# Mutations in a minibinder designed against CutA

The target was the bacterial divalent-cation tolerance protein CutA.

Target sequence: MEVKASVALVLTTISTEEHAETLARQLLEERLIACSTIIGAAASHYWWGGTITSETEAVLLLKTRGDMVEQLRQRIVELHPYNVPEIIVLEPAAVSDAYAAWVGESTKPSQY

Starting minibinder: GMREALAEFRELLRLLREYVRDLGDRENYKRFQDVAFDVKILAARNKVPFRSDYTTIEDRFLWVEQMEEVEEEIEERAR

Computed backbone of the complex, before any changes:
């Protein structure tokens, strides 16, 4: 039997730290995430057109409620500059109670 | 306010129209992606909805045309 965490992490990448900050601020304003962590100057390497390609990117680690994940994923697809953005959902094995509560409070929609 | 948002949106839309004509050029495609992001964020910040489920080059032409409808909504709100 598996116990799902009340908090999920969503990883996505974007071309610059400036764009990462802009996307994260919009998602925070929409109450779709409680927190973002941005890791700039990340090196990405992958196969493209038969060659190994290198890019510098920013990584966003987005923290939200487990039940918000699908809404968050859809909104990232809508806003993200890439046609096929990297979006990976990670479910923690455990989360401290106080942090999970804070995530819950931080992702309640504004009601006017 | 909304007049400033409209002016910014119009400039970004002009760039979108320019760049969508040559998405086969890698640098021009990157410019398109950057401007498209800015347009989407501007619309979202001002709570104007838009569609973004496009996966082909033809869909991108259609998306740019649909952003003209978003411009009209911003213009209406700015009056």
């Amino acid at each position: 039997m598996e116990v799902k965490a009340s908090v999920a992490l969503v990883l996505t990448t974007i071309s610059t730290e400036e764009h990462a900050e802009t996307l994260a601020r919009q998602l925070l304003e929409e109450r779709l995430i409680a927190c973002s962590t941005i890791i700039g100057a990340a090196a990405s390497h992958y196969w493209w057109g038969g060659t190994i390609t290198s890019e510098t990117e920013a990584v966003l680690l987005l923290k939200t409620r487990g039940d918000m994940v699908e809404q968050l994923r859809q909104r990232i697809v809508e806003l993200h500059p890439y046609n096929v953005p990297e979006i990976i959902v990670l479910e923690p094995a455990a989360v401290s109670d106080a942090y999970a509560a804070w995530v819950g409070e931080s992702t309640k929609p504004s009601q006017y | 306010g909304m007049r400033e948002a409209l002016a910014e949106f119009r400039e970004l839309l002009r760039l979108l129209r320019e760049y969508v004509r040559d998405l086969g050029d890698r640098e021009n495609y990157k410019r398109f992606q950057d401007v498209a992001f800015d347009v989407k964020i501007l619309a979202a910040r001002n709570k104007v909805p838009f569609r973004s489920d496009y996966t082909t080059i033809e869909d991108r032409f259609l998306w740019v045309e649909q952003m003209e409808e978003v411009e009209e909504e911003i213009e209406e709100r700015a009056r």

All structures and mutational effects here came from computation, with no experimental measurement behind them.

## p.Phe50Ile, p.Thr56Ser and p.Arg60Met

This combination was predicted to strengthen binding and became the current lead. At the binder's helix 3, Met60 packed against Asn83 in a target loop, which arginine had only grazed, and the nearby loop residue Ser56 made light contact there too. Ile50, also in the binder's loop, gave up phenylalanine's packing on target Leu79.

Elsewhere, binder Tyr29 gained a hydrogen bond to Asn83 and binder Arg26 reached target Tyr46 and Trp48, while binder Phe37 lost Leu79. A closer fit around Asn83 may explain the gain, but no single mutation could be credited.

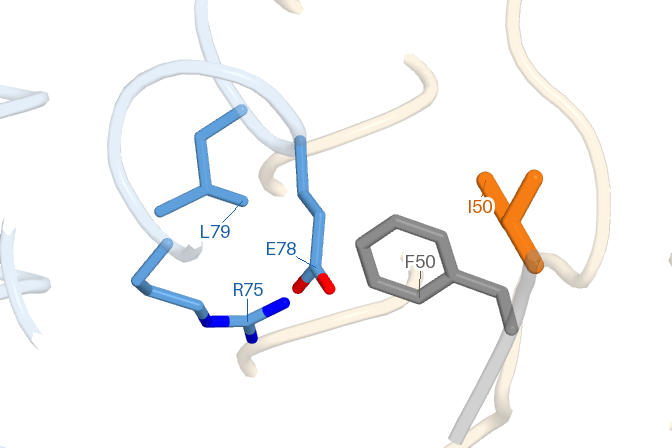
The p.Phe50Ile site near target Arg75, Glu78 and Leu79, with the old side chain gray, the new one orange and target residues blue. Each close-up shows one of several predicted models, with close polar atoms joined by dashes; only those that persist from model to model count as bonds in the text.

## p.Phe37Leu, p.Lys40Leu and p.Tyr54His

These mutations brought a large predicted loss and were discarded. The variant could not be placed reliably on the target, so only the old contacts were informative. On binder helix 2, Phe37 had packed against target Ile14, His19, Thr22, Leu23 and Pro81, while Lys40 hydrogen-bonded to the backbone of target Glu78 and His80. The binder's loop residue Tyr54 had bonded to the Pro81 backbone. Shrinking both aromatic side chains while removing lysine's amine probably left too little to anchor the binder.

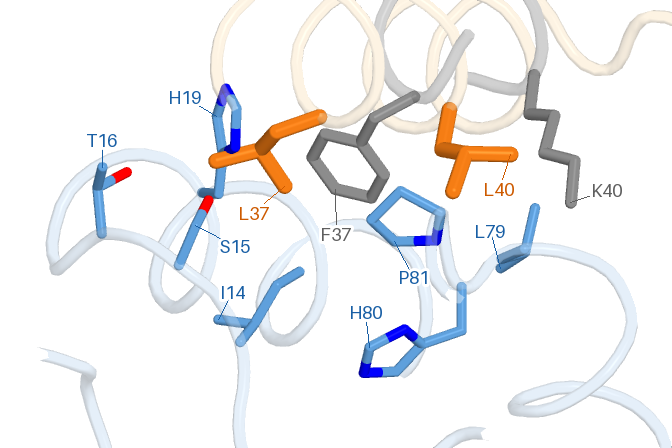
The p.Lys40Leu and p.Phe37Leu mutations laid onto the earlier design's pose, near target Ile14, His19, Leu79, His80 and Pro81.

## p.Asp38Arg and p.Asp53Thr

The pair was computed to be favorable and was carried into the current lead. Direct contacts explained little: Arg38 on binder helix 2 lost aspartate's faint contact with target His19, and the loop residue Thr53 brushed target Val77 and Glu78 just as aspartate had. Binder Asp34 gained a hydrogen bond to His19, however, and Phe37 recovered target Leu79. Removing a negative charge beside the acidic Glu78 may also have helped.

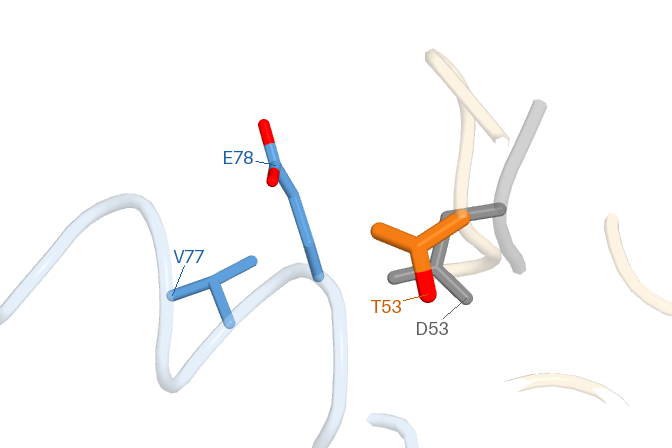
The p.Asp53Thr site beside target Val77 and Glu78.

## p.Ala43Leu and p.Ile57Asn

This variant was expected to enhance affinity, and it took over as the current lead. Leu43 on binder helix 2, like alanine, had no persistent target contact. On helix 3, Asn57 hydrogen-bonded to target Asn83, which isoleucine had only skimmed. An amide can both donate and accept hydrogen bonds, making it a plausible partner for another asparagine. Binder Ile50 and Thr53 also settled against target Leu79 and Glu78, respectively. The two mutations were not tested separately.

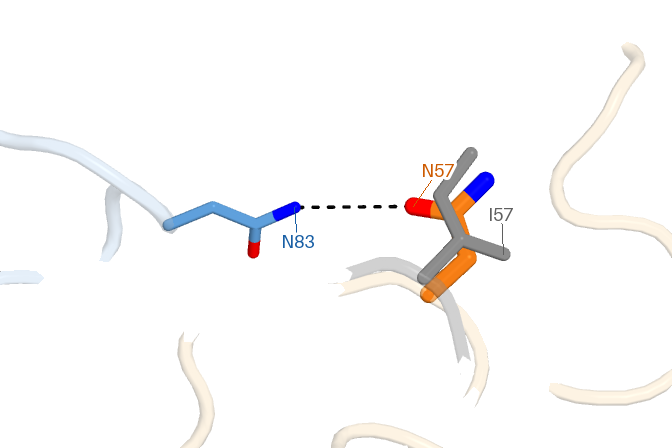
The p.Ile57Asn site next to target Asn83.

## p.Phe37Leu and p.Met60His

Together these were predicted to weaken binding greatly, and neither was kept. Binder Leu37 still packed on target His19, Thr22 and Pro81 but no longer reached Ile14, Leu23 or Leu79, suggesting that it was too small for this largely nonpolar patch. His60 packed on target Asn83 as methionine had. Binder Tyr54 lost its hold on Pro81, while binder Gln33 gained packing on target Tyr82.

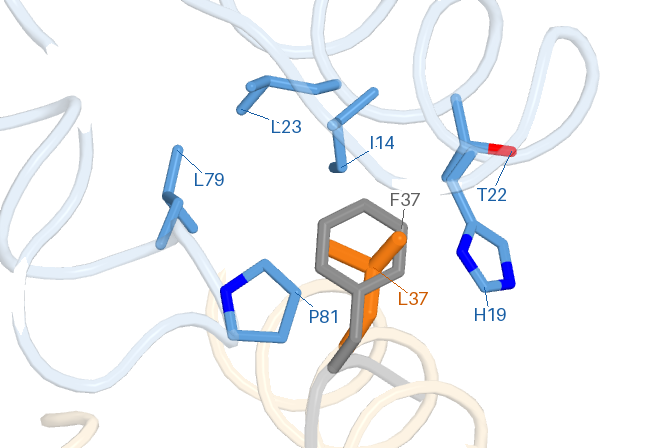
The p.Phe37Leu site among target Ile14, His19, Thr22, Leu23, Leu79 and Pro81.

## p.Arg21Lys, p.Val35Leu and p.Thr55Ser

The three mutations were computed to be about neutral, so the current lead stayed. Binder positions 21 (helix 1) and 35 (helix 2) made no lasting target contact before or after. The loop residue Ser55 lightly touched target Asn83 and Val84, as threonine had, suggesting that threonine's methyl group contributed little.

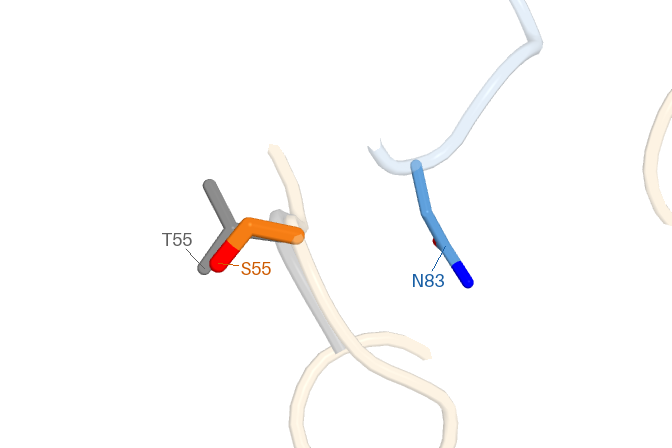
The p.Thr55Ser site near target Asn83.

## p.Lys40Arg and p.Ile41Val

A large predicted loss ruled out this pair of helix 2 mutations. Binder Arg40 kept the hydrogen bond to the target's His80 backbone and the packing on Leu79, but lost both the bond and the packing with Glu78. Val41 retained target Thr22 but fell short of Gln26, and binder Gln33 and Tyr54 stopped packing on target Pro81.

Target Glu78 and His80 lie where a helix ends, a place where exposed backbone carbonyls often welcome a positive group. Lysine's compact amine may have fitted there better than arginine's broad, flat guanidinium, although the shorter valine could share the blame.

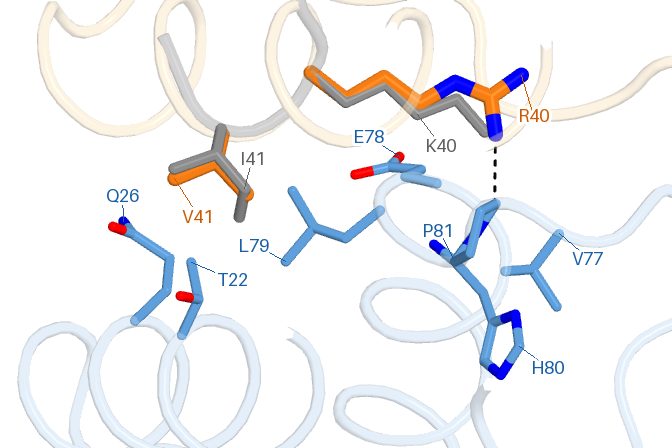
The p.Lys40Arg and p.Ile41Val sites near target Thr22, Gln26, Glu78, Leu79 and His80.

## p.Arg51Lys and p.Asp59Glu

Predicted binding was essentially unchanged, and the variant was not adopted. Both mutations preserved charge, and neither the binder's loop position 51 nor its helix 3 position 59 steadily contacted the target. Binder Ile50 and Thr53 lost their packing on target Leu79 and Glu78, apparently at little cost.

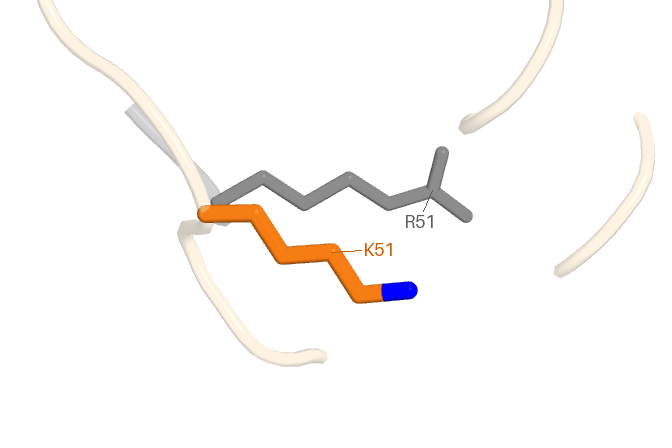
The p.Arg51Lys site, with no target residue close enough to be drawn.

## p.Arg26Ile and p.Phe37Tyr

This helix 2 pair was computed to be unfavorable and was dropped. Binder Ile26 could not replace arginine's salt bridge to Glu55 on a target strand. Tyr37 kept most of phenylalanine's packing, except with target Leu23, and hydrogen-bonded to the target backbone at His19 and Leu23. Binder Ile41 and Met60 also lost their packing on target Gln26 and Asn83. The new bonds evidently did not offset the losses, though tyrosine's own effect remained unresolved.

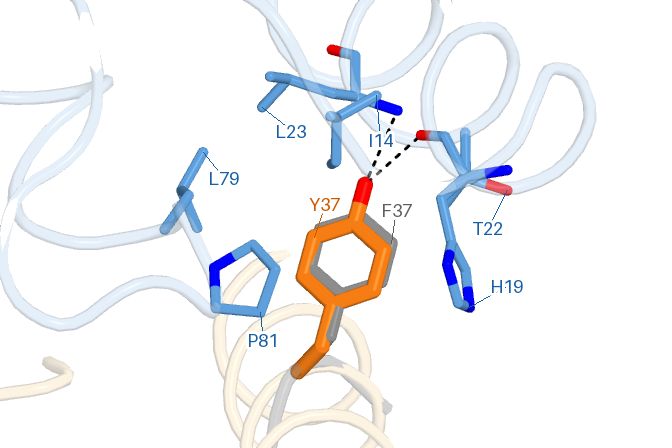
The p.Phe37Tyr site among target Ile14, His19, Thr22, Leu23, Leu79 and Pro81.

## p.Glu11Arg, p.Arg21Lys and p.Thr55Ser

No appreciable change in affinity was predicted, and the current lead remained. Binder positions 11 and 21 on helix 1 had no stable target contact, which probably explains why even a charge reversal was tolerated. Ser55 kept its light contact with target Asn83 and Val84. Binder Met60 stopped packing on Asn83 without an evident penalty.

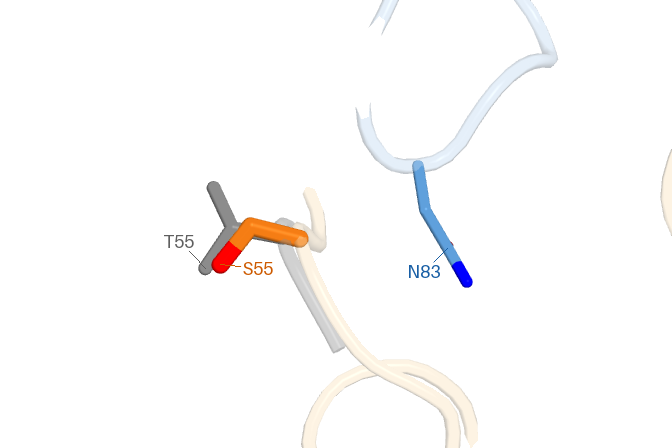
The p.Thr55Ser site beside target Asn83.

## p.Asp22Asn and p.Thr55Ser

These mutations were expected to leave affinity much as it was and were not retained. Position 22, in a binder loop, did not engage the target with or without its charge. Ser55 again sat loosely against target Asn83 and Val84.

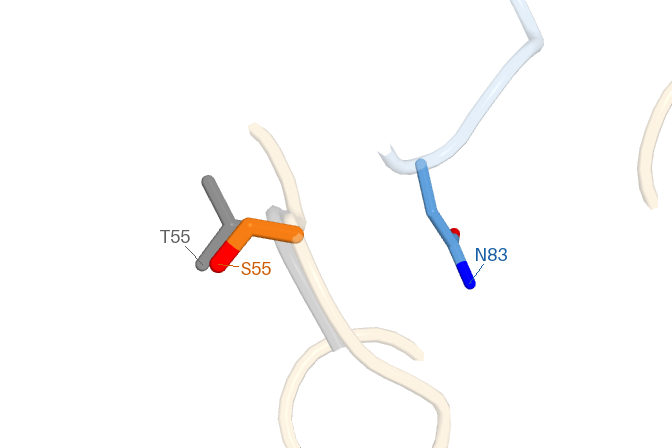
The p.Thr55Ser site with target Asn83 alongside.

## p.Val35Leu and p.Thr55Ser

The computed effect was again neutral, leaving the current lead in place. The larger side chain at binder position 35 found no target partner. Ser55 still grazed target Asn83 but no longer Val84, a contact that appeared dispensable.

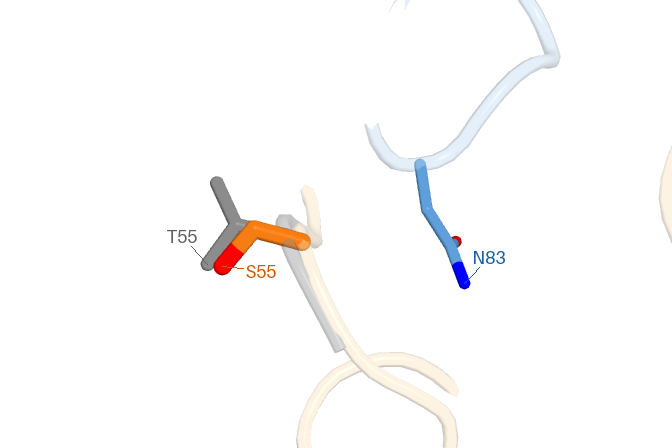
The p.Thr55Ser site and the neighboring target Asn83.

## p.Arg26Gln, p.Lys40Asn and p.Ala44Gln

This set was predicted to weaken binding sharply and was rejected. No trustworthy bound arrangement emerged, so new contacts could not be read. On binder helix 2, the mutations removed the charge that had paired with target Glu55 and the amine that had bonded to the Glu78 and His80 backbone. They also added bulk where Ala44 had packed against target Gln26. Any of these could have contributed.

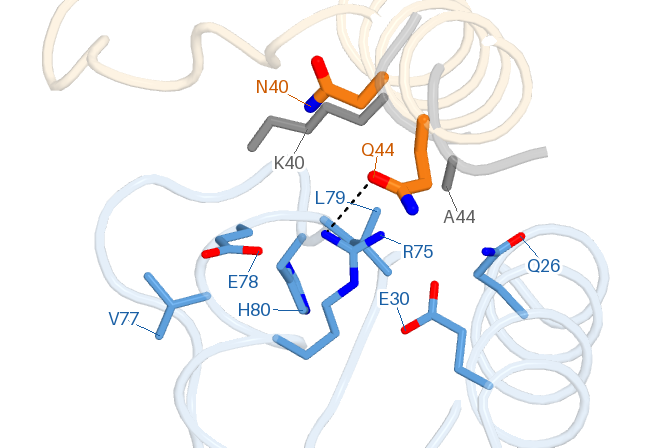
The p.Lys40Asn and p.Ala44Gln sites near target Gln26, Glu30, Glu78, Leu79 and His80.

## p.Lys40Gln and p.Met60Gln

The two glutamines were computed to be strongly unfavorable and were not kept. Binder Gln40 still bonded to the target's Glu78 backbone and packed on Leu79, but lost His80. A neutral amide apparently could not bridge the site as lysine had. Gln60 traded packing on target Asn83 for a hydrogen bond. Binder Gln33 and Tyr54 also lost interactions with target Pro81, and Ile50 lost Leu79.

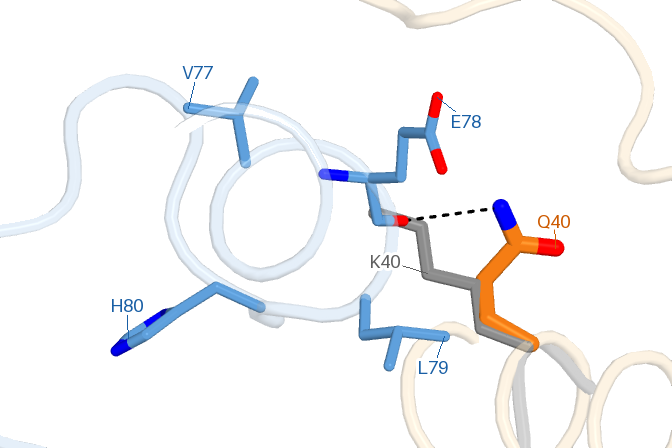
The p.Lys40Gln site beside target Val77, Glu78, Leu79 and His80.

## p.Ile50Phe, p.Thr53Asp and p.Met60Arg

Restoring these starting residues was expected to reduce affinity substantially, so the current lead stood. Binder Phe50 only skimmed target Glu78 and Leu79, and Asp53 lost threonine's packing on Val77 and Glu78, possibly through charge repulsion. Arg60 hydrogen-bonded to target Asn83 instead of packing on it, while binder Tyr29 lost its own bond there. The result supported the earlier substitutions as a group without separating their contributions.

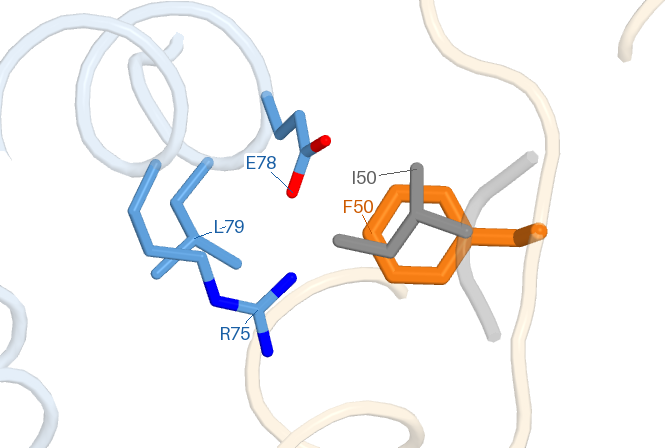
The p.Ile50Phe site near target Arg75, Glu78 and Leu79.

## p.Lys40Tyr, p.Thr55His and p.Ile57Asn replaced by p.Asn57His

The variant showed a large predicted loss and was set aside. Binder Tyr40 packed on target Leu79 and His80 but made neither of lysine's backbone hydrogen bonds. His55 bonded to target Asn83 through its own backbone, whereas His57 lost asparagine's bond to that residue. Binder Phe37 and Ile50 also came away from Leu79. Aromatic bulk seemed a poor replacement for well-placed polar groups.

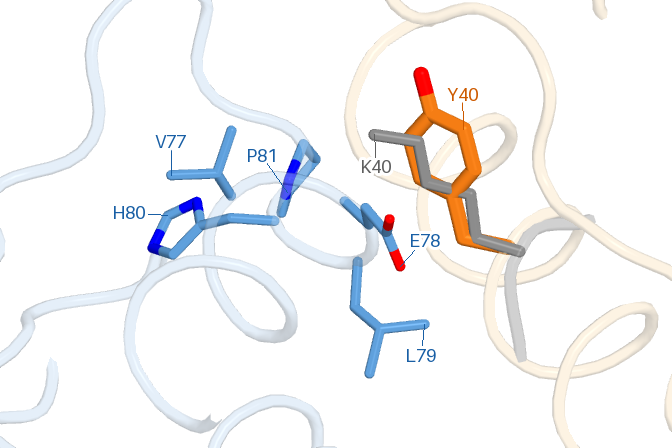
The p.Lys40Tyr site near target Glu78, Leu79, His80 and Pro81.

## p.Arg26Thr, p.Tyr29Trp and p.Met60Pro

These mutations were computed to be highly unfavorable and were not carried forward. None of the new binder residues held a steady target contact, so the salt bridge to Glu55, tyrosine's bond to Asn83 and methionine's packing on Asn83 all disappeared. Proline may also have distorted helix 3. Binder Ala44 and Asn57 gained bonds to target Gln26 and Pro81, but Phe37 lost target Ile14 and Lys40 lost its bond to Glu78.

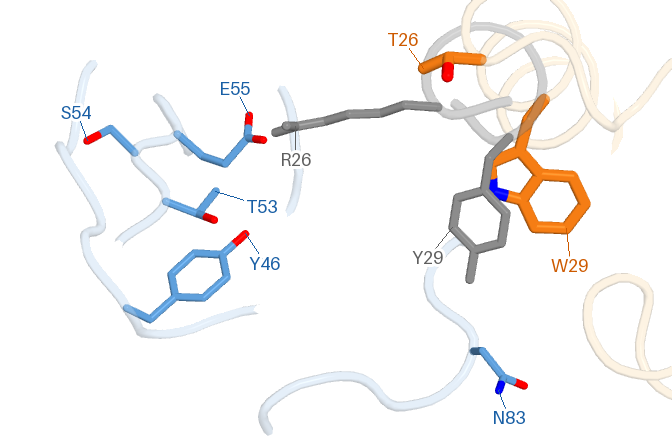
The p.Arg26Thr and p.Tyr29Trp sites near target Tyr46, Glu55 and Asn83.

## The final design and what CutA wants from a binder

The best design overall combined p.Asp38Arg, p.Ala43Leu, p.Phe50Ile, p.Asp53Thr, p.Thr56Ser, p.Ile57Asn and p.Arg60Met. It had a confidently modelled interface and was predicted to bind far more strongly than the starting design.

Final sequence: GMREALAEFRELLRLLREYVRDLGDRENYKRFQDVAFRVKILLARNKVPIRSTYTSNEDMFLWVEQMEEVEEEIEERAR

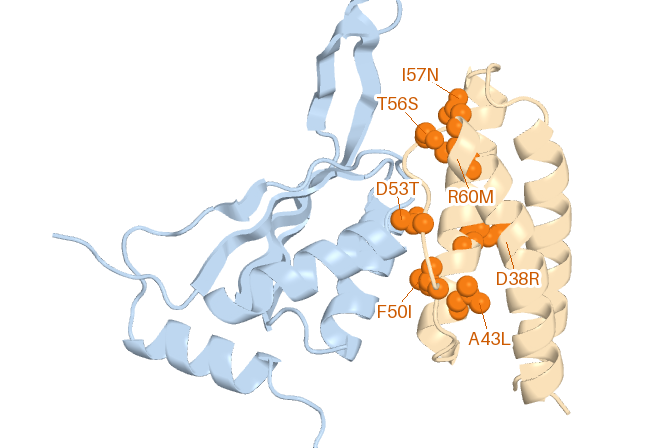
The whole final complex, with the target pale blue, the binder pale orange and side chains that differ from the start shown as orange spheres.

The predictions favored a binder anchored by helix 2. Phe37 supplied a large ring for the target patch spanning Ile14, His19, Thr22, Leu23, Leu79 and Pro81. Lys40 bonded to the target backbone at Glu78 and His80, and Arg26 paired with target Glu55. Every variant that replaced one of these was computed to be unfavorable, although each carried other mutations too. Nearby, binder Asp34 bonded to target His19, while Ile41 and the small Ala44 packed on target Gln26.

Around the target's Pro81 to Asn83 loop, the predictions favored hydrogen-bonding side chains at binder Tyr29, Tyr54 and Asn57, with a flexible, nonpolar Met60 alongside. Against target Val77 to Leu79, they favored the uncharged, branched Ile50 and Thr53. Conservative changes at binder positions 21, 22, 35, 51, 55 and 59, and a charge reversal at 11, made little difference.

On these predictions, the changes to avoid were shrinking the binder's Phe37, replacing Lys40 even with arginine, removing the positive charge at position 26, and returning an acidic side chain to position 53 beside target Glu78.